# A nanobody against a cyanobacterial GIY-YIG domain protein

The target is a GIY-YIG domain-containing protein from Cyanobacteriota: MTEDIQSLASLEFIPYIDSEGKLPDFVQGKIGVYAIFDSEKVLQFVGYSRDIYLSLKQHLVRQTQYCYWLKVQTIDKPSRTILESIRSSWIAENGSQPQGNGVDAAKWNDPIDTKTVMTAEETANYEGIFADEIAKDKLLKNVARRVENEIFALLKARGVTEEIRFNPKLKTSGLLDLK

The starting nanobody, numbered sequentially rather than by an antibody scheme, is: EVQLVESGGGLVQAGDSLRLSCTASGRTSSSDTMAWFRQAPGKEREFVSVIFWDIGDTDYADSVRGRFSISADSAKNTVYLQMNSLKPEDTAVYYCAVGKSYARSSVRYGQVYDHWGQGTQVTVSS

The two are predicted to dock like this:
Amino acid sequence: MTEDIQSLASLEFIPYIDSEGKLPDFVQGKIGVYAIFDSEKVLQFVGYSRDIYLSLKQHLVRQTQYCYWLKVQTIDKPSRTILESIRSSWIAENGSQPQGNGVDAAKWNDPIDTKTVMTAEETANYEGIFADEIAKDKLLKNVARRVENEIFALLKARGVTEEIRFNPKLKTSGLLDLK
Amino acid sequence: EVQLVESGGGLVQAGDSLRLSCTASGRTSSSDTMAWFRQAPGKEREFVSVIFWDIGDTDYADSVRGRFSISADSAKNTVYLQMNSLKPEDTAVYYCAVGKSYARSSVRYGQVYDHWGQGTQVTVSS
Repeated sequence: MTEDIQSLASLEFIPYIDSEGKLPDFVQGKIGVYAIFDSEKVLQFVGYSRDIYLSLKQHLVRQTQYCYWLKVQTIDKPSRTILESIRSSWIAENGSQPQGNGVDAAKWNDPIDTKTVMTAEETANYEGIFADEIAKDKLLKNVARRVENEIFALLKARGVTEEIRFNPKLKTSGLLDLK
Repeated sequence: EVQLVESGGGLVQAGDSLRLSCTASGRTSSSDTMAWFRQAPGKEREFVSVIFWDIGDTDYADSVRGRFSISADSAKNTVYLQMNSLKPEDTAVYYCAVGKSYARSSVRYGQVYDHWGQGTQVTVSS
């Protein structure tokens, strides 16, 4: 039996963060396609995942300002072909490629690279370290911690109560990604 | 303790195929992630391919997409890398790695992997 593609228009908007500060419970452990809309209900990103809940949590920390509304279609068994068909259909229905599926794709799909947002002081300190990989790793870890704290402040302002834990193994490279 | 043993490397000509195997022993879990990395002389180790053990989902570096295929045999705790249409640029030591279930975006970074094999040499002559 072929999976039916539900149109974006037929799906209901679901709050990204509920009144208790949580991601939607019904996506826990679900495989499917999700569409992310900003506060003005403009489509920002369409993705698919074998675990929608974990993916939505990751997008929230990367693109907090755009994660306001969701539309979701789950599937029962994993199929990359079906997931890609739904994603492509939703992008086509939108009439234009969302910025997150185009020019901003790295901001949605990749770990946060905190080297790109180093302060002038942090940059100068980093460039002043020669042949000392431990000192460079420590500096990058400190940059990552600063950015992590800024993200936590944004999430708190949004009322998010979800547990958010970045993988410490990536921080020595200046990267933030969830465990 | 998890131990990984790679095999199947060798000397081949451009255009040939080769199949690498990685057998895990010790404790592994259906949620573990298995990956192949490679390192050419004088270059940094780079991501090649990953398989998510629980559902068989896969991913590949752009340089090998369409030519390489990763698969698993859970009964044998073995992961395979089928390498087709080999090029001299594919010459490297190929490493198998295993780690915990991480975000899909993290699995391309070698520092998240807990255990590594000793590597198997692949040499592609022109």

All structures and binding outcomes here are predicted, and none has been measured.

## CDR3 and the target surface from Asn167 to Lys179

Trial 1 makes the changes Lys100→Glu/Tyr102→Asp in the binder's CDR3 and gives a predicted gain. Lys100 has no stable partner, whereas Glu100 forms a salt bridge with target Lys179. Position 102 trades a hydrogen bond to target Lys169 for one to target Asn167, and also pairs with Lys179. Negative charge probably suits the surroundings of this lysine better than positive charge, although neither change can be credited separately. Both are carried forward.

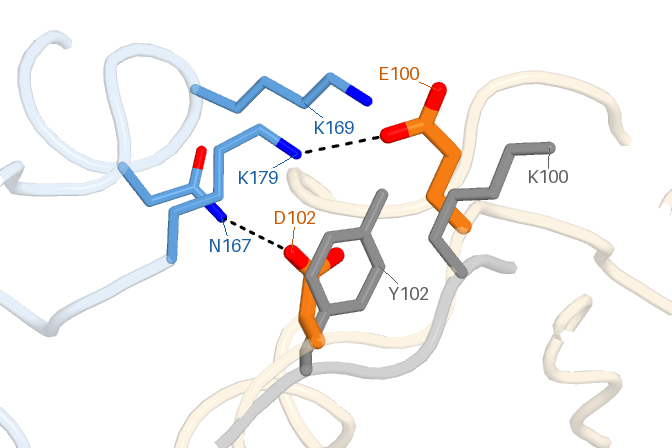
Lys100→Glu/Tyr102→Asp, with old side chains in gray, new ones in orange, and target Asn167, Lys169 and Lys179 in blue. Each close-up shows one of several predicted models, with close polar atoms joined by dashes; the text follows the consensus of the predictions, so the two can differ.

In trial 2, Asp57→Phe/Ser106→Thr/Gln111→Met brings a large predicted loss against the best design so far. Before the changes, Asp57 in CDR2 forms a salt bridge with target Arg50, Ser106 hydrogen-bonds to target Asp177 through both backbone and side chain, and Gln111 lies against target Leu170 while bonding to Ser173. The variant cannot be placed reliably on the target, so its contacts are unknown. Added bulk or lost polar groups could be responsible.

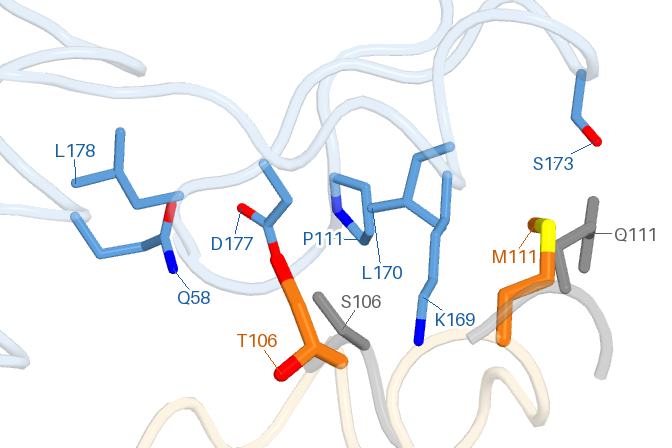
Ser106→Thr/Gln111→Met, with target residues including Leu170, Ser173 and Asp177.

Trial 3 tests Ser105→Asn/Val112→Leu, and the result is a large predicted loss. Binder Ser105 hydrogen-bonds to target Arg62 and Asp177 while resting against Pro111, and binder Val112 touches target Leu170. No dependable complex emerges with the replacements. Each keeps the general chemistry of the original but is larger, which suggests that at least one site has little spare room.

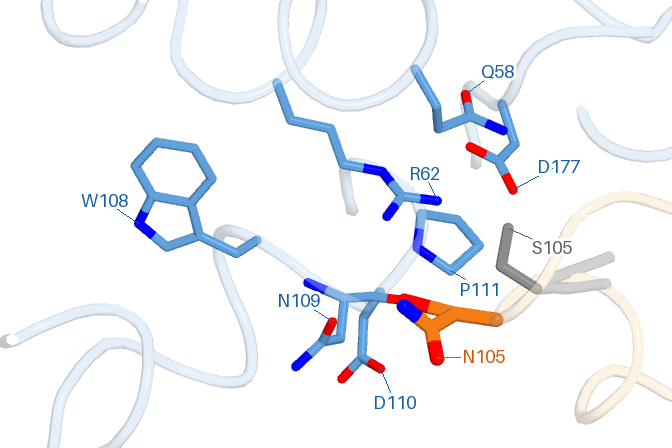
Ser105→Asn among target residues including Gln58, Arg62, Pro111 and Asp177.

Gln111→Glu, alone in trial 4, yields a predicted gain. Glutamate keeps the hydrogen bond to target Ser173 and gives up the packing against Leu170. The two side chains are nearly the same size, so charge is the likely cause: a carboxylate is a good hydrogen-bond acceptor, and target Lys169 is nearby. Glu111 joins Glu100 and Asp102 in the best design so far.

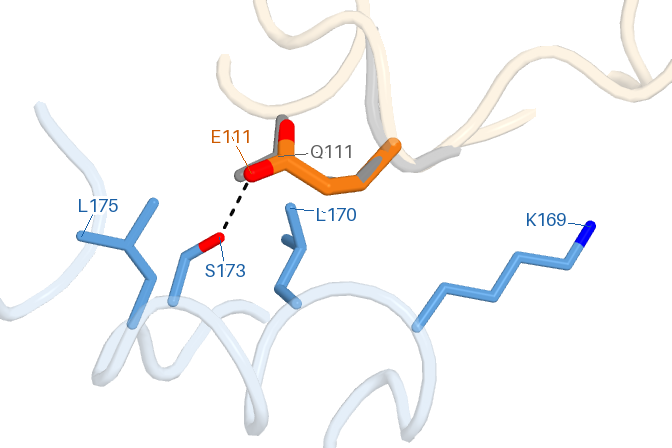
Gln111→Glu beside target Lys169, Leu170, Ser173 and Leu175.

## CDR2 position 57 and the CDR3 contacts

Trial 5 introduces Asp57→Trp/Glu111→Asn, with a large predicted loss. Tryptophan replaces the salt bridge to target Arg50 with packing against Ser49, Arg50, Pro78 and Leu83. Asn111 still bonds to target Ser173 and adds a bond to the backbone of Lys169. Elsewhere, however, binder Glu100 loses its salt bridge to target Lys179, and binder Asp102 its bond to target Asn167. The new contacts apparently fail to make up for those surrendered.

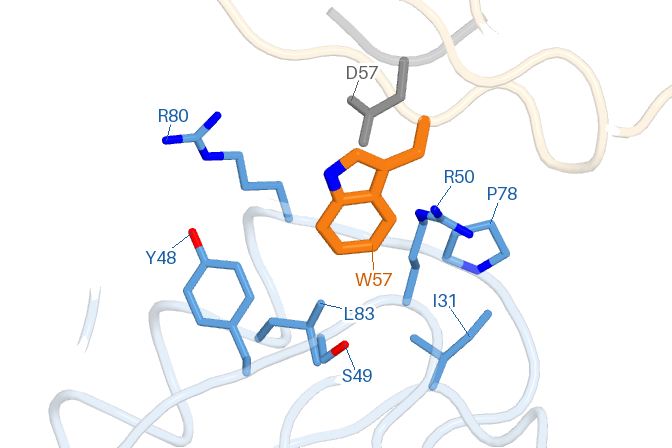
Asp57→Trp, with target residues including Ser49, Arg50, Pro78 and Leu83.

With Arg104→Gln/Ser105→Gly/Glu111→Gln, trial 6 shows a large predicted loss. The changes remove a binder positive charge near target Arg50, delete the hydroxyl that bonds to target Arg62 and Asp177, and undo trial 4. The modelled complex is too uncertain to reveal new contacts. Since earlier designs dock with Gln111, the missing serine is a plausible cause, but it is not tested alone.

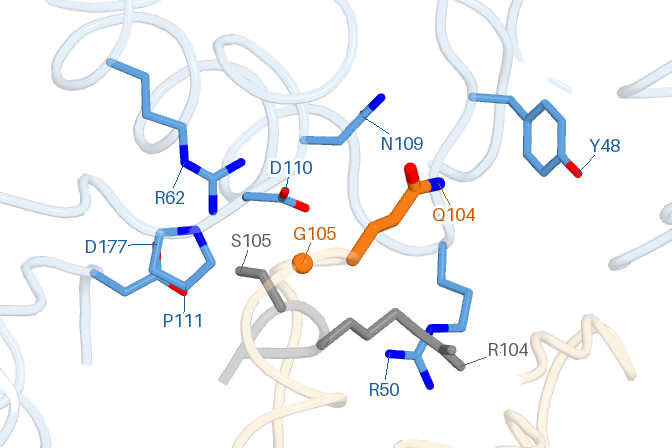
Arg104→Gln/Ser105→Gly near target Arg50, Arg62, Pro111 and Asp177.

Trial 7 combines Asp57→Asn/Glu100→Ser and produces a large predicted loss. The original acids form salt bridges with target Arg50 and Lys179, respectively, and the variant finds no convincing position on the target. Asparagine preserves the shape of aspartate, whereas serine takes away both the charge and the reach of glutamate. This trial alone cannot say which matters more.

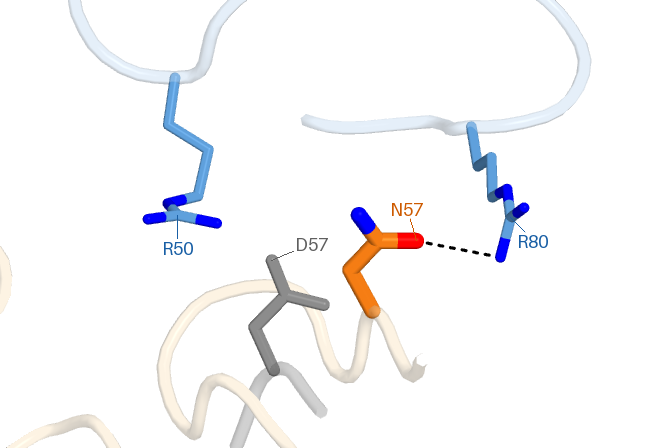
Asp57→Asn beside target Arg50 and Arg80.

For Glu100→Ser/Glu111→Gly in trial 8, the predicted loss is large. The binder gives up the carboxylates that meet target Lys179 and Ser173, and no trustworthy arrangement takes their place. Glycine may also loosen the loop. Glu100→Ser is shared with trial 7, which casts suspicion on it without isolating it.

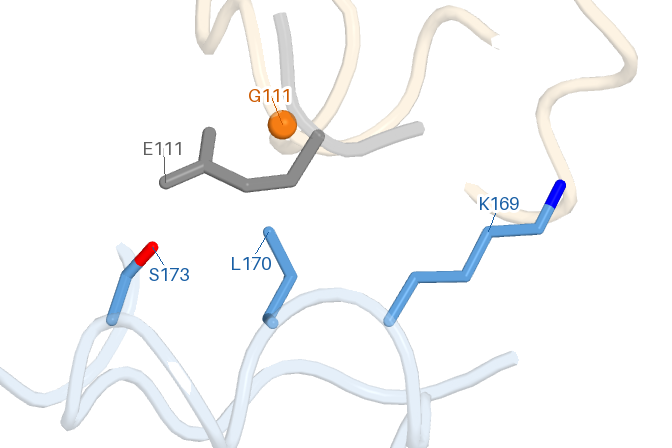
Glu111→Gly beside target Lys169, Leu170 and Ser173.

Trial 9, Asp57→Gln/Tyr109→Ile, ends in a large predicted loss. Binder Tyr109 covers a nonpolar patch formed by target Pro111, Leu170 and Leu175, while Asp57 pairs with target Arg50. The variant's own contacts cannot be read with confidence. Isoleucine is hydrophobic but may be too short to span the patch as a ring does, and the longer side chain at 57 may also contribute. The trial 4 design remains the best so far.

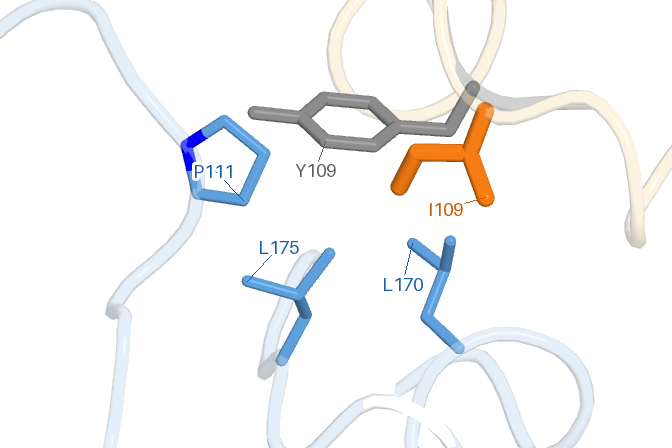
Tyr109→Ile, overlaid on the earlier design's pose, with target Pro111, Leu170 and Leu175.

## CDR3 positions 102 to 104 and the other loops

Trial 10 makes the changes Thr33→Val/Asp102→Ile/Arg104→Tyr for a predicted gain. Position 33, in CDR1, has no lasting target contact before or after. Ile102 gives up the bonds to target Asn167 and Lys179, and Tyr104 grazes target Arg50 where arginine had placed a like charge. Binder Glu100 now holds target Lys179 through a backbone hydrogen bond instead of a salt bridge, and binder Ser105 no longer rests on target Pro111. These contacts, mostly losses, do not readily explain the gain. All three changes are carried forward.

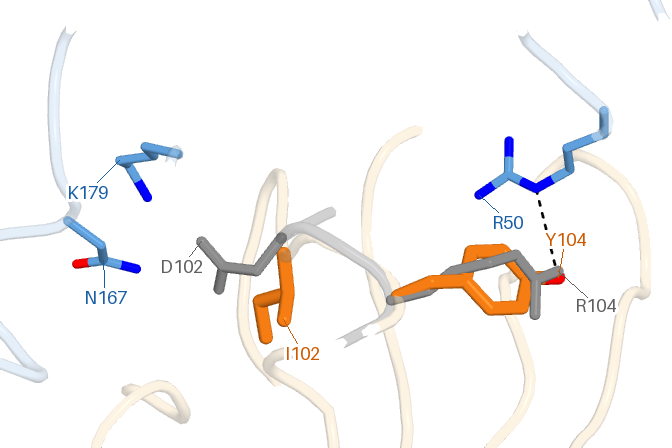
Asp102→Ile/Arg104→Tyr, with target Arg50, Asn167 and Lys179.

Val33→Thr/Trp53→Arg/Ile55→Asp, in trial 11, causes a large predicted loss. Binder Val33 and Trp53 have no consistent target partner, and Ile55 only brushes target Arg50, yet the variant has no credible docked structure. Residues with little direct contact may still shape the binding loops, though the effects of the three changes cannot be separated here.

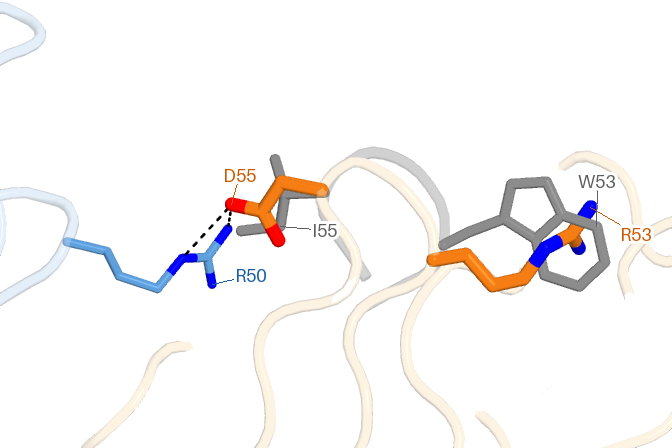
Trp53→Arg/Ile55→Asp, shown with target Arg50.

Trial 12 tries Ala103→Pro, and a predicted loss follows. Alanine lightly touches target Gln58, Asp177 and Leu178, while proline makes similarly faint contact with Gln58, Leu178 and Lys179. The binder shifts on the target, and its Glu100 loses the backbone bond to target Lys179. Proline restricts backbone geometry and probably bends this stretch of CDR3 away from its preferred shape.

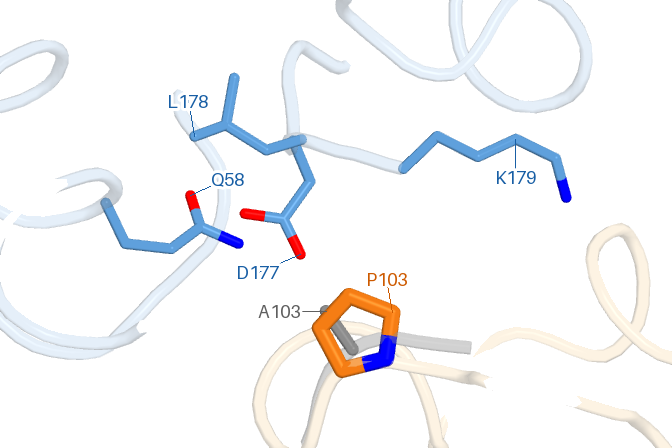
Ala103→Pro beside target Gln58, Asp177, Leu178 and Lys179.

In trial 13, Phe52→His/Ala103→Thr/Tyr104→Phe gives a predicted loss. Neither residue at 52 engages the target steadily in these designs, and Phe104 lacks tyrosine's light contact with target Arg50. Thr103 gains a hydrogen bond to the backbone of target Leu178, but the bond between binder Glu100 and target Lys179 again disappears. Both variants replacing Ala103 lose that bond, hinting that a small residue fits best, although the accompanying changes leave this uncertain.

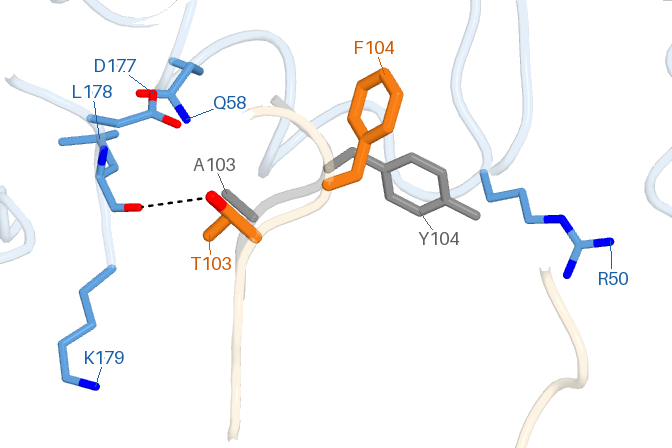
Ala103→Thr/Tyr104→Phe, with target residues including Arg50, Leu178 and Lys179.

## Around target Arg50

Trial 14 takes Ile55→Asp alone, and the outcome is a large predicted loss. Where isoleucine merely skims target Arg50, aspartate lies against it and forms a salt bridge. Meanwhile, binder Glu100 loses its backbone bond to target Lys179. An attractive local pairing in CDR2 may therefore come at the expense of the fit in CDR3. This change could also be enough to account for trial 11.

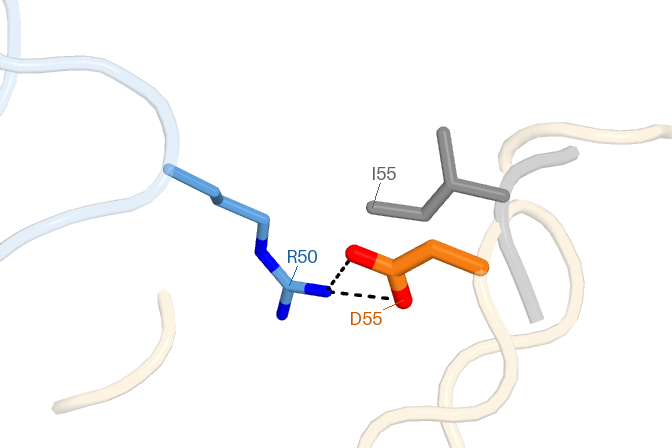
Ile55→Asp beside target Arg50.

Asp57→Asn, by itself in trial 15, leaves predicted binding essentially unchanged. Asparagine stays against target Arg50 and substitutes a hydrogen bond for the salt bridge, so a compact polar side chain seems sufficient without the charge. That points toward Glu100→Ser as the costly change in trial 7, although the surrounding sequence now differs. Asp57 is retained.

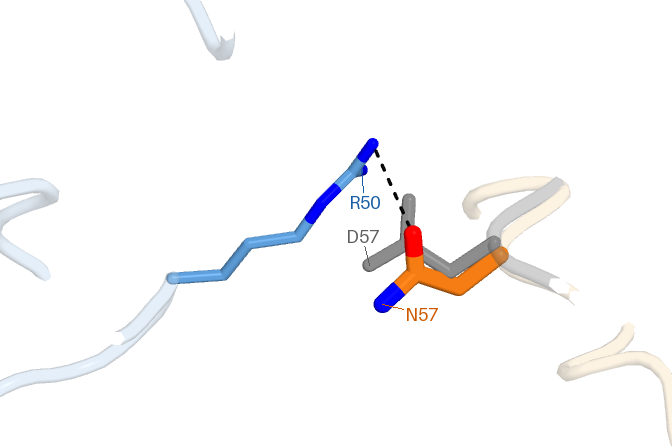
Asp57→Asn beside target Arg50.

Trial 16 applies Tyr104→Arg, with neither a clear predicted gain nor a loss. A glancing contact with target Arg50 gives way to a positive charge near it, apparently at little cost. The gain in trial 10 thus more likely comes from position 33, position 102 or the combination of changes than from relieving this repulsion alone. Tyr104 stays.

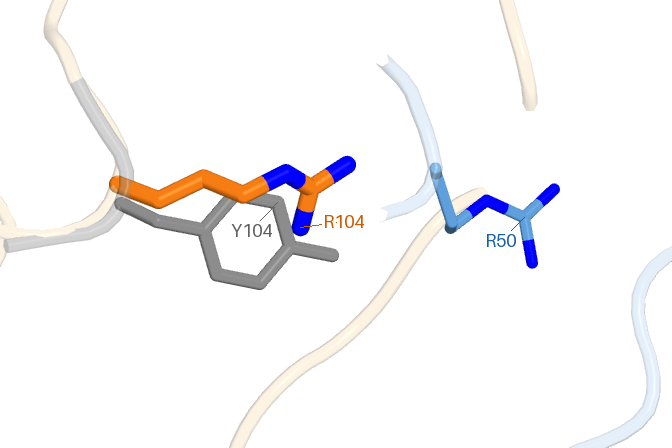
Tyr104→Arg beside target Arg50.

## The interface as a whole

The best design overall comes from trial 10. It carries Thr33→Val/Lys100→Glu/Tyr102→Ile/Arg104→Tyr/Gln111→Glu, shows a large predicted gain over the starting nanobody, and has a confidently modelled interface.

Its sequence is: EVQLVESGGGLVQAGDSLRLSCTASGRTSSSDVMAWFRQAPGKEREFVSVIFWDIGDTDYADSVRGRFSISADSAKNTVYLQMNSLKPEDTAVYYCAVGESIAYSSVRYGEVYDHWGQGTQVTVSS

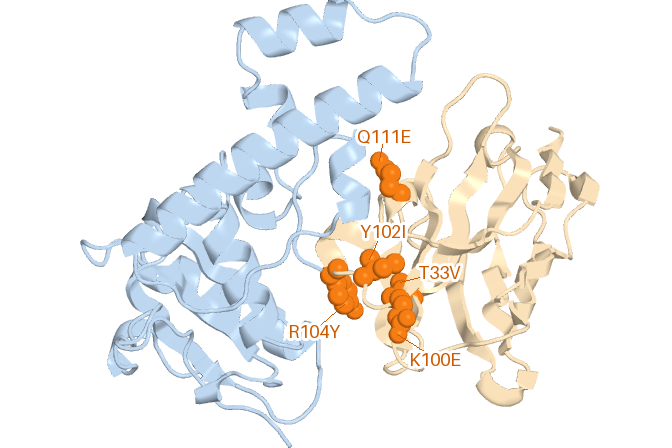
The whole final complex, with the target in pale blue, the binder in pale orange, and side chains that differ from the start as orange spheres.

The predictions favor an interface carried mainly by CDR3, with acidic residues facing the target's lysines and a nearby hydroxyl. Binder Glu100 meets target Lys179 through a backbone bond, Glu111 bonds to target Ser173, and Asp114, which is never varied, forms a salt bridge with target Lys169. Only the gain from Glu111 is shown by a single change.

They also favor keeping small hydroxyl side chains at binder positions 105 and 106, where Ser105 bonds to target Gln58, Arg62 and Asp177, and Ser106 also holds Asp177. The target's Pro111, Leu170 and Leu175 patch takes the binder's aromatic Tyr109, with compact Val112 against Leu170. These preferences are inferred from combined changes. In CDR2, a short polar residue at 57, either aspartate or asparagine, suits target Arg50, while CDR3 position 104 accepts tyrosine or arginine.

The predictions argue against aspartate at binder position 55 and proline at 103 and, less directly, against bulky residues at 57, serine at 100 and resizing either serine at 105 or 106. Several variants add a contact yet show a predicted loss as binder Glu100 parts from target Lys179, so the favored designs are those that keep this link and the rest of CDR3 in place.